# Engineering a nanobody against an HTH domain-containing protein

The starting design is a 115-residue nanobody modelled on an HTH domain-containing protein from Alloalcanivorax xenomutans. All structures are predicted, and each effect on binding is a computed judgement of the modelled interface, not a measurement.

Target: MSWQTSDFYRILGLLRSARQPVPMRRLIEELGVTRNTITRDFEYLRDFFGAPIVYDRDRNGHYYDPEAFAAA

Starting design: QVQLQESGGGLVQAGGSLRLSCAASGSSVSLSAITWYRQAPGKQREWVATMLLGRFLNYASSVEGRFTLSRDNAKNTVYLQMNSLKPEDTAVYYCNLRERGRQYWGQGTQVTVSS

Predicted structure:
Amino acid sequence: MSWQTSDFYRILGLLRSARQPVPMRRLIEELGVTRNTITRDFEYLRDFFGAPIVYDRDRNGHYYDPEAFAAA
Amino acid sequence: QVQLQESGGGLVQAGGSLRLSCAASGSSVSLSAITWYRQAPGKQREWVATMLLGRFLNYASSVEGRFTLSRDNAKNTVYLQMNSLKPEDTAVYYCNLRERGRQYWGQGTQVTVSS
């Protein structure tokens, strides 16, 4: 159920509250779902709603960046 | 069919306040991304604020602390409360709704802030 509104709230809440990019392992643990489910949820949030979820290659994790709204 | 209607613009003195409304039909504001943009004469359109999925509020640095997003689900309406207005806030303000990869625009409402 990767498109459920409650799952989106949990993902966005976790990323928005984190001080550092969140690695995939922590996302799996905190959300209790598979890597594939999280990847599909990120794609959906970005593509359908324009959510500012950004991958940090150097830290190998994802973060919420509101400034990405301004760059759009 | 999604439709948006902005309202609440007008003429106000510097330091004053206005509340803009974006009333939506054909889609739920709590299940969409609602964004306010503004465009001043001779300038490019500027992002102001986004309410993502009815809960995640995001503001441009130029307005943070002065502007506040809120919503009324019964009216399917998103509000932009604009306090401590400055002449540089003068612009046409547009509401945008994004859902399922599609974007919808209102016609805009004029905000004029006199010194």

Numbering runs sequentially along each chain rather than by an antibody scheme. The binder's CDR2 loop supplies most contacts: Leu52, Leu53 and Phe56 cover a patch that includes target Phe8, Tyr9 and Leu12, while Asn58 hydrogen-bonds to target Arg16 and Tyr64. CDR3 meets target Phe48 and Phe49, the latter also touched by Ala33 of CDR1. Binder Trp47 and Thr50 rest against target Phe69.

## Step 1

Combining p.Ser32Glu, p.Ala33Asp, p.Thr50Phe and p.Glu99Met sends computed binding sharply down. The variant cannot be placed reliably, so its contacts are unknown. Binder Ala33 normally lies against target Phe49, where burying a charge could be costly, but no single substitution can be blamed. The starting sequence remains the working design.

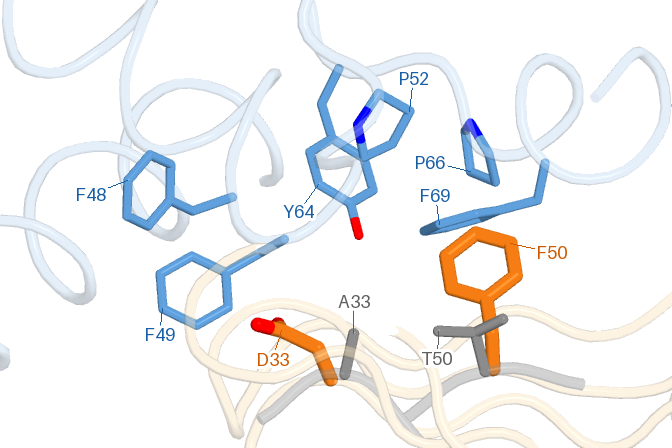
Substitutions p.Thr50Phe and p.Ala33Asp are overlaid on the earlier pose, with old side chains gray, new ones orange and target residues, including Phe49 and Phe69, blue. Here and below, any dashes link polar atoms that lie close in one sampled model; some don't hold up in repeat predictions, and the text doesn't count them.

## Step 2

With p.Asn58Glu, the nanobody is less likely to bind, by the model. Glutamate keeps the hydrogen bond to target Tyr64, forms a salt bridge with target Arg16 and reaches target Pro66. These attractive contacts do not explain the decline, although stripping water from a carboxylate may cost more than they return. Asparagine stays.

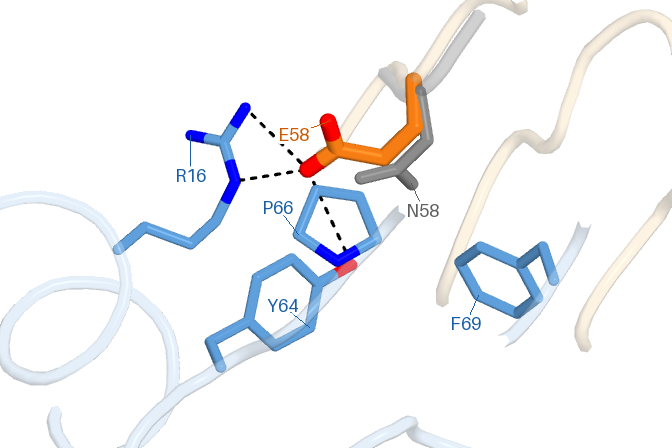
Substitution p.Asn58Glu appears with target Arg16, Tyr64, Pro66 and Phe69.

## Step 3

The substitution p.Ser30Asp leaves computed binding about level. Either side chain only grazes target Tyr9, suggesting that this CDR1 position is too peripheral for the charge to matter. The working design keeps serine.

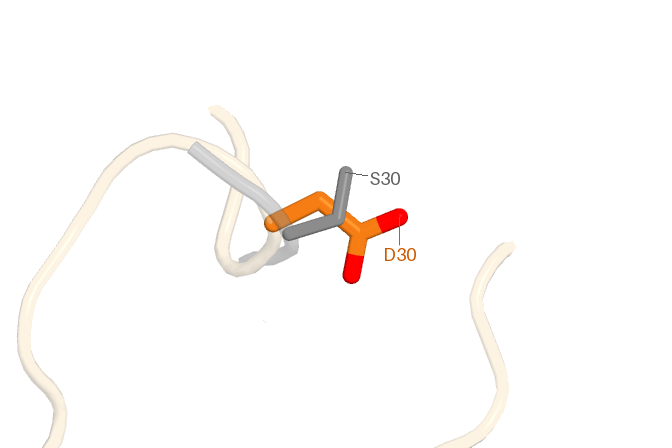
Substitution p.Ser30Asp is shown with no target residue close enough to draw.

## Step 4

Computed binding goes up with p.Gln103Asn, which enters the working design. This CDR3 side chain keeps its amide and becomes one methylene shorter. Neither version touches the target consistently, so the contacts offer no explanation.

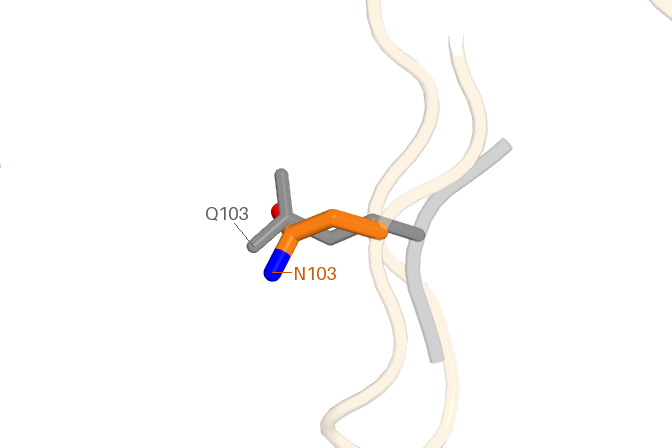
Substitution p.Gln103Asn has no target residue within drawing range.

## Step 5

Together, p.Leu52Asp, p.Arg55Tyr, p.Phe56Val and p.Arg98Pro make binding far less likely, by the model, and are discarded. No dependable pose emerges. Binder Leu52 and Phe56 both cover target Leu12, which aspartate and the smaller valine may do poorly. Proline also lacks the side-chain donors of binder Arg98, a residue hydrogen-bonded to the backbone of target Asp47. Any of these could contribute.

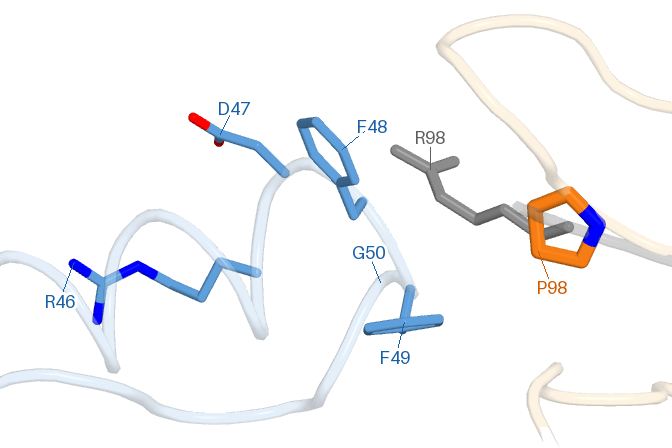
Substitution p.Arg98Pro is overlaid on the earlier pose beside target Asp47, Phe48, Phe49 and Gly50.

## Step 6

The set p.Arg55Phe, p.Arg98Leu, p.Glu99Ile and p.Arg100Val lowers computed binding greatly. Packing against target Tyr9, Phe48 and Phe49 persists, but binder position 98 loses its hydrogen bond to target Asp47 and its contact with target Gly50. Target Phe49 also trades binder Ala33 for Leu52. Simply making these positions hydrophobic does not appear to suit the aromatic surface, and the set is dropped.

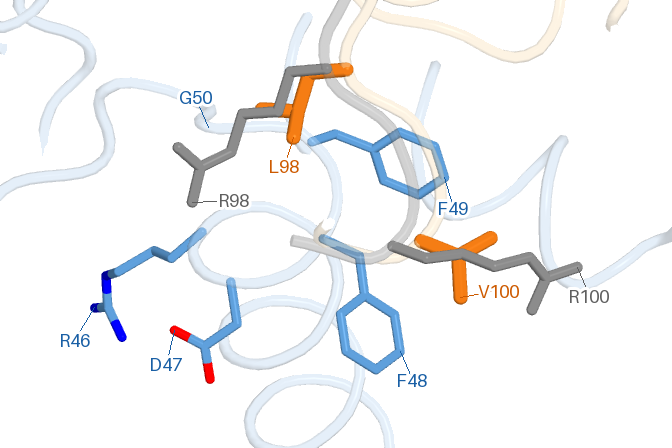
Substitutions p.Arg98Leu and p.Arg100Val appear with target Asp47, Phe48, Phe49 and Gly50.

## Step 7

After p.Leu52Trp, computed binding falls steeply. Leucine fits against target Leu12 and Ala51, whereas the tryptophan variant has no reliable placement. The space probably cannot hold an indole ring, and leucine is retained.

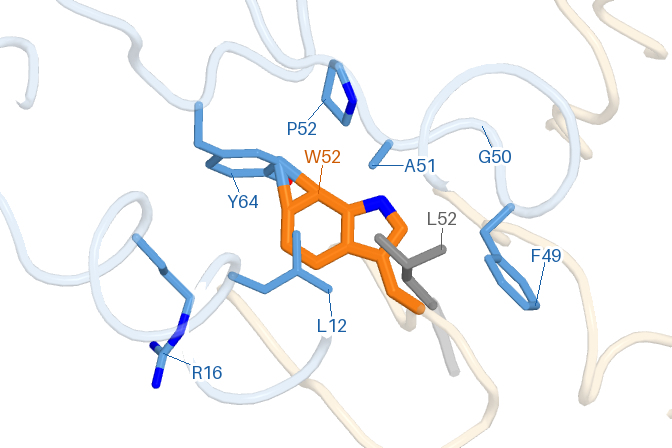
Substitution p.Leu52Trp is shown among target residues including Leu12, Phe49 and Ala51.

## Step 8

By the model, p.Leu31Asp makes the nanobody less likely to bind. Leucine brushes target Thr5 and Phe49, and aspartate keeps only the faint Phe49 contact. A charge may be unwelcome beside that ring, though such light contacts are thin evidence. The working design is unchanged.

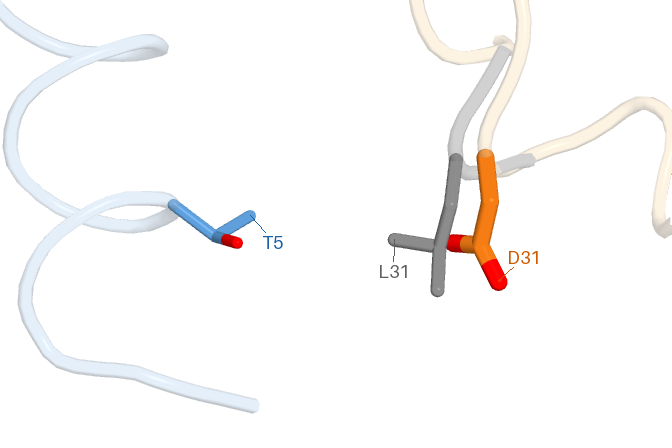
Substitution p.Leu31Asp appears beside target Thr5.

## Step 9

The substitution p.Thr50Tyr raises computed binding and is carried forward. Like threonine, tyrosine lies against target Phe69, but it also reaches target Pro52 and hydrogen-bonds to the backbone of target Pro66. Its ring plausibly fills spare room while its hydroxyl anchors it.

Elsewhere, binder Thr35 meets target Phe69, and binder Tyr37 and Arg45 hydrogen-bond to the backbone of target Ala72. In exchange, binder Trp47 leaves target Ala70, binder Leu52 leaves target Leu12, and binder Leu53 loses its backbone hydrogen bond to target Tyr9.

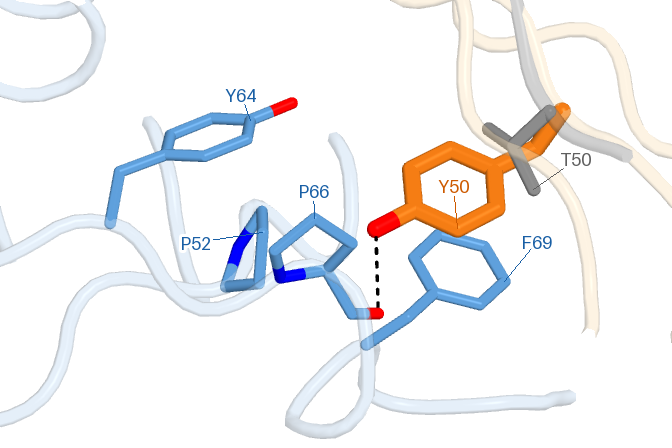
Substitution p.Thr50Tyr is shown with target Pro52, Tyr64, Pro66 and Phe69.

## Step 10

With p.Phe56Tyr, the nanobody is far less likely to bind, by the model. Phenylalanine sits against target Tyr9, Leu12 and Gly13, and adding a hydroxyl leaves no trustworthy pose. That group may find neither room nor a partner against the target helix. Phenylalanine stays.

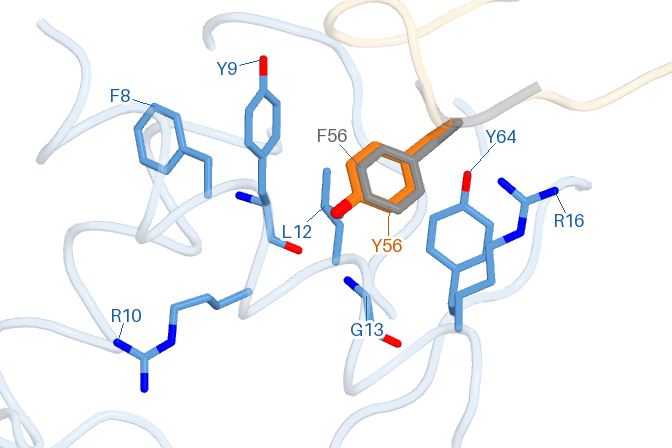
Substitution p.Phe56Tyr is overlaid on the earlier pose near target Tyr9, Leu12, Gly13 and Arg16.

## Step 11

Computed binding drops sharply with p.Val29Ile. Neither residue makes a lasting target contact, yet the nanobody shifts on the target. The extra carbon might disturb packing within CDR1, an indirect effect that the contacts cannot confirm. Valine is kept.

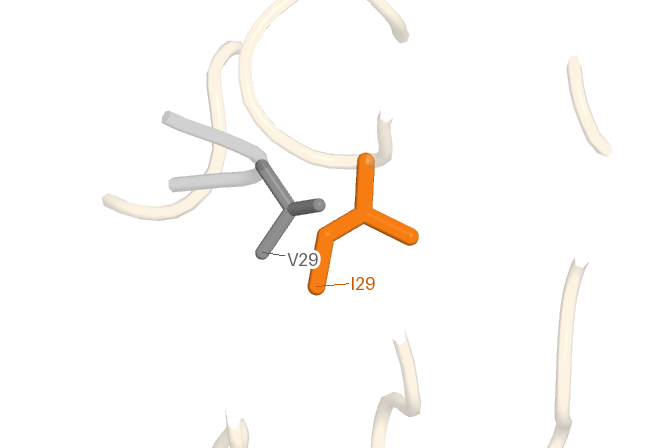
Substitution p.Val29Ile appears with no target residue near enough to draw.

## Step 12

The substitution p.Asn58Gly causes a large fall in computed binding and is rejected. Asparagine hydrogen-bonds to target Tyr64 and touches target Pro66, while the glycine variant cannot be positioned with confidence. Removing the side chain probably costs an anchor and may loosen the backbone.

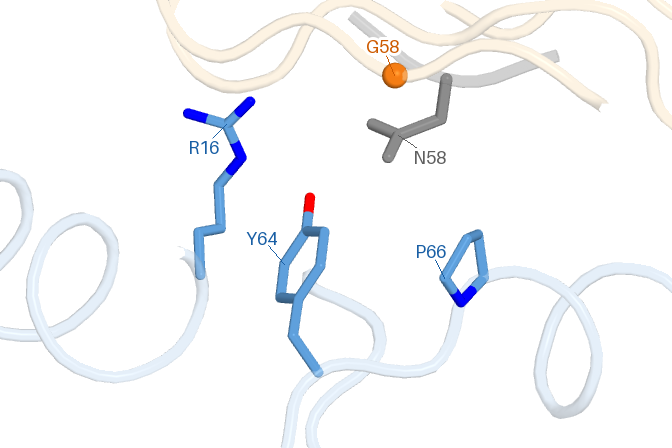
Substitution p.Asn58Gly is shown with target Arg16, Tyr64 and Pro66.

## Step 13

After p.Arg100Tyr, the nanobody is about as likely to bind as before, by the model. Both residues lie against target Phe48, so the new ring seems to add little. Binder Arg98 loses its hydrogen bond to target Asp47 without an evident net cost. The substitution is not adopted.

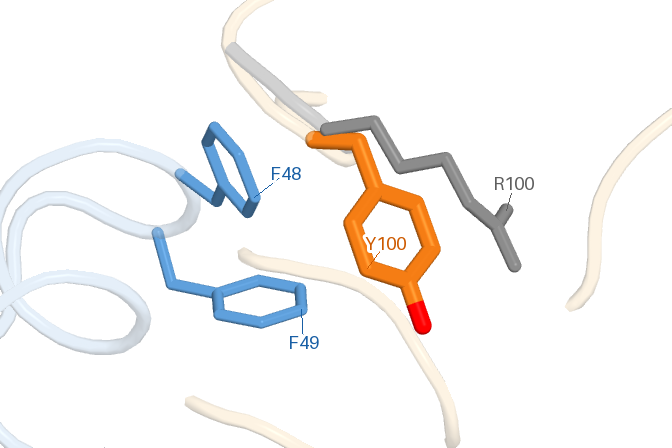
Substitution p.Arg100Tyr appears beside target Phe48 and Phe49.

## Step 14

Introducing p.Ala33Lys, p.Leu53Tyr, p.Glu99Ile and p.Gly101Val brings computed binding far down, and no convincing pose remains. In the working design, which stands, binder Ala33 touches target Phe49 and binder Leu53 nestles among target Phe8, Tyr9 and Phe49. Larger residues might crowd this cluster, but their effects are not isolated.

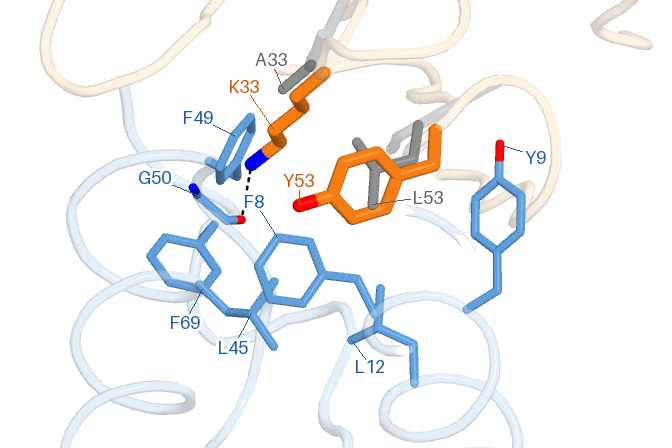
Substitutions p.Leu53Tyr and p.Ala33Lys are shown with target residues including Phe8, Tyr9 and Phe49.

## Step 15

Together, p.Ser30Asp, p.Glu99Asn, p.Arg100Pro and p.Gly101Phe make binding more likely, by the model, and all join the working design. Where arginine meets only target Phe48, binder Pro100 contacts target Tyr44, Phe48 and Phe49. Binder Asn99 settles against target Phe49, whereas glutamate merely skims target Phe48. Binder Asp30 remains peripheral, and Phe101 has no consistent target partner.

Binder Arg98 gives up its hydrogen bond to target Asp47 and now lies against target Ala72, which loses its bond to binder Arg45. Proline rings stack well on aromatic faces, a plausible source of the gain, but the credit belongs to the whole set.

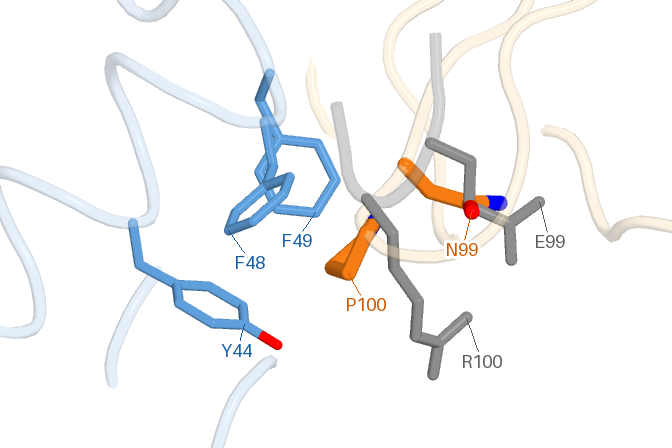
Substitutions p.Arg100Pro and p.Glu99Asn appear with target Tyr44, Phe48 and Phe49.

## Step 16

Computed binding hardly moves with p.Ile34Met. Neither side chain engages the target steadily, and the fold presumably accepts either hydrophobic residue. Isoleucine remains.

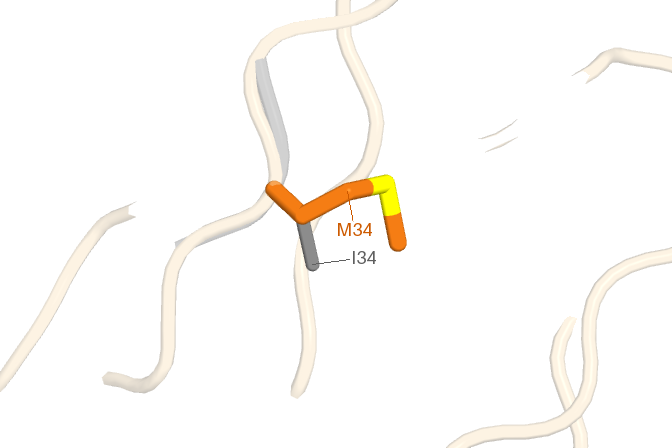
Substitution p.Ile34Met has no target residue close enough to show.

## Step 17

The combination of p.Asp30Phe, p.Thr35Trp, p.Asn58Ile and p.Arg98Tyr is much less likely to bind, by the model, and is set aside. Its placement is uncertain. Isoleucine cannot reproduce asparagine's hydrogen bond to target Tyr64, tryptophan may crowd target Phe69, and tyrosine may forfeit arginine's bond to the backbone of target Ala70. These possibilities cannot be separated.

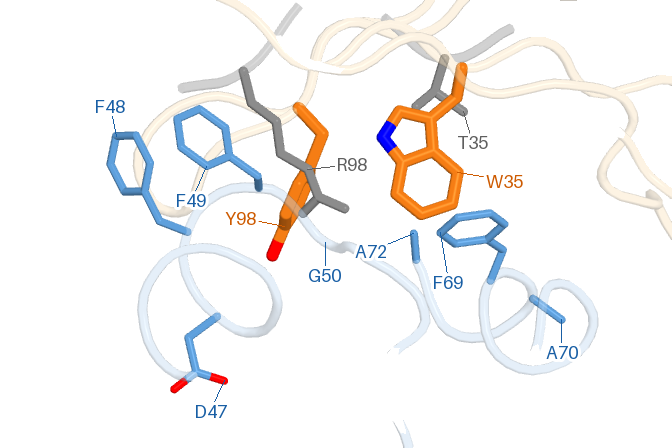
Substitutions p.Arg98Tyr and p.Thr35Trp are shown with target residues including Phe49, Phe69, Ala70 and Ala72.

## What the target asks of a binder

The best design comes from step 15 and is far more likely to bind than the start, by the model. It carries p.Ser30Asp, p.Thr50Tyr, p.Glu99Asn, p.Arg100Pro, p.Gly101Phe and p.Gln103Asn.

Final design: QVQLQESGGGLVQAGGSLRLSCAASGSSVDLSAITWYRQAPGKQREWVAYMLLGRFLNYASSVEGRFTLSRDNAKNTVYLQMNSLKPEDTAVYYCNLRNPFRNYWGQGTQVTVSS

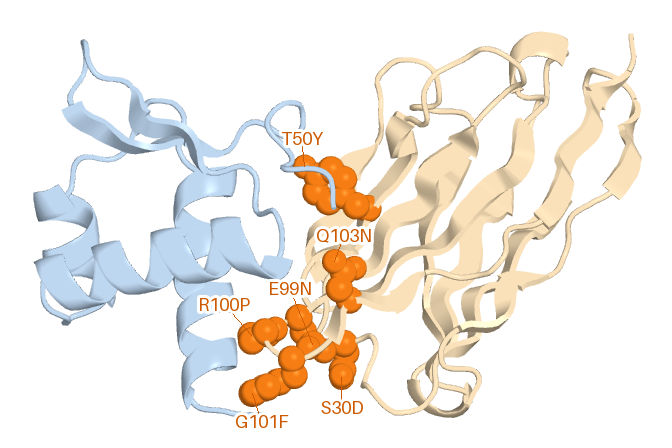
The final complex shows the target in pale blue and the binder in pale orange, with side chains that differ from the start as orange spheres.

The predictions favor closely fitted nonpolar side chains over the target's aromatic helices: a small Ala33, aliphatic Leu52 and Leu53, and Phe56 without a hydroxyl. Only at positions 52 and 56 is that preference tested singly. Around target Tyr64, Pro66 and Phe69, they favor neutral residues that both pack and hydrogen-bond, namely binder Tyr50 and Asn58. In CDR3, the favored combination puts Asn99 and Pro100 against the patch formed by target Tyr44, Phe48 and Phe49, and keeps Arg98, whose replacements all come in unsuccessful groups. Binder Asn103 is preferred despite lacking a steady contact.

The predictions disfavor extra bulk at binder positions 29 and 52, negative charge at 31 and 58, loss of the side chain at 58, and wholesale replacement of charged loop residues with hydrophobic ones.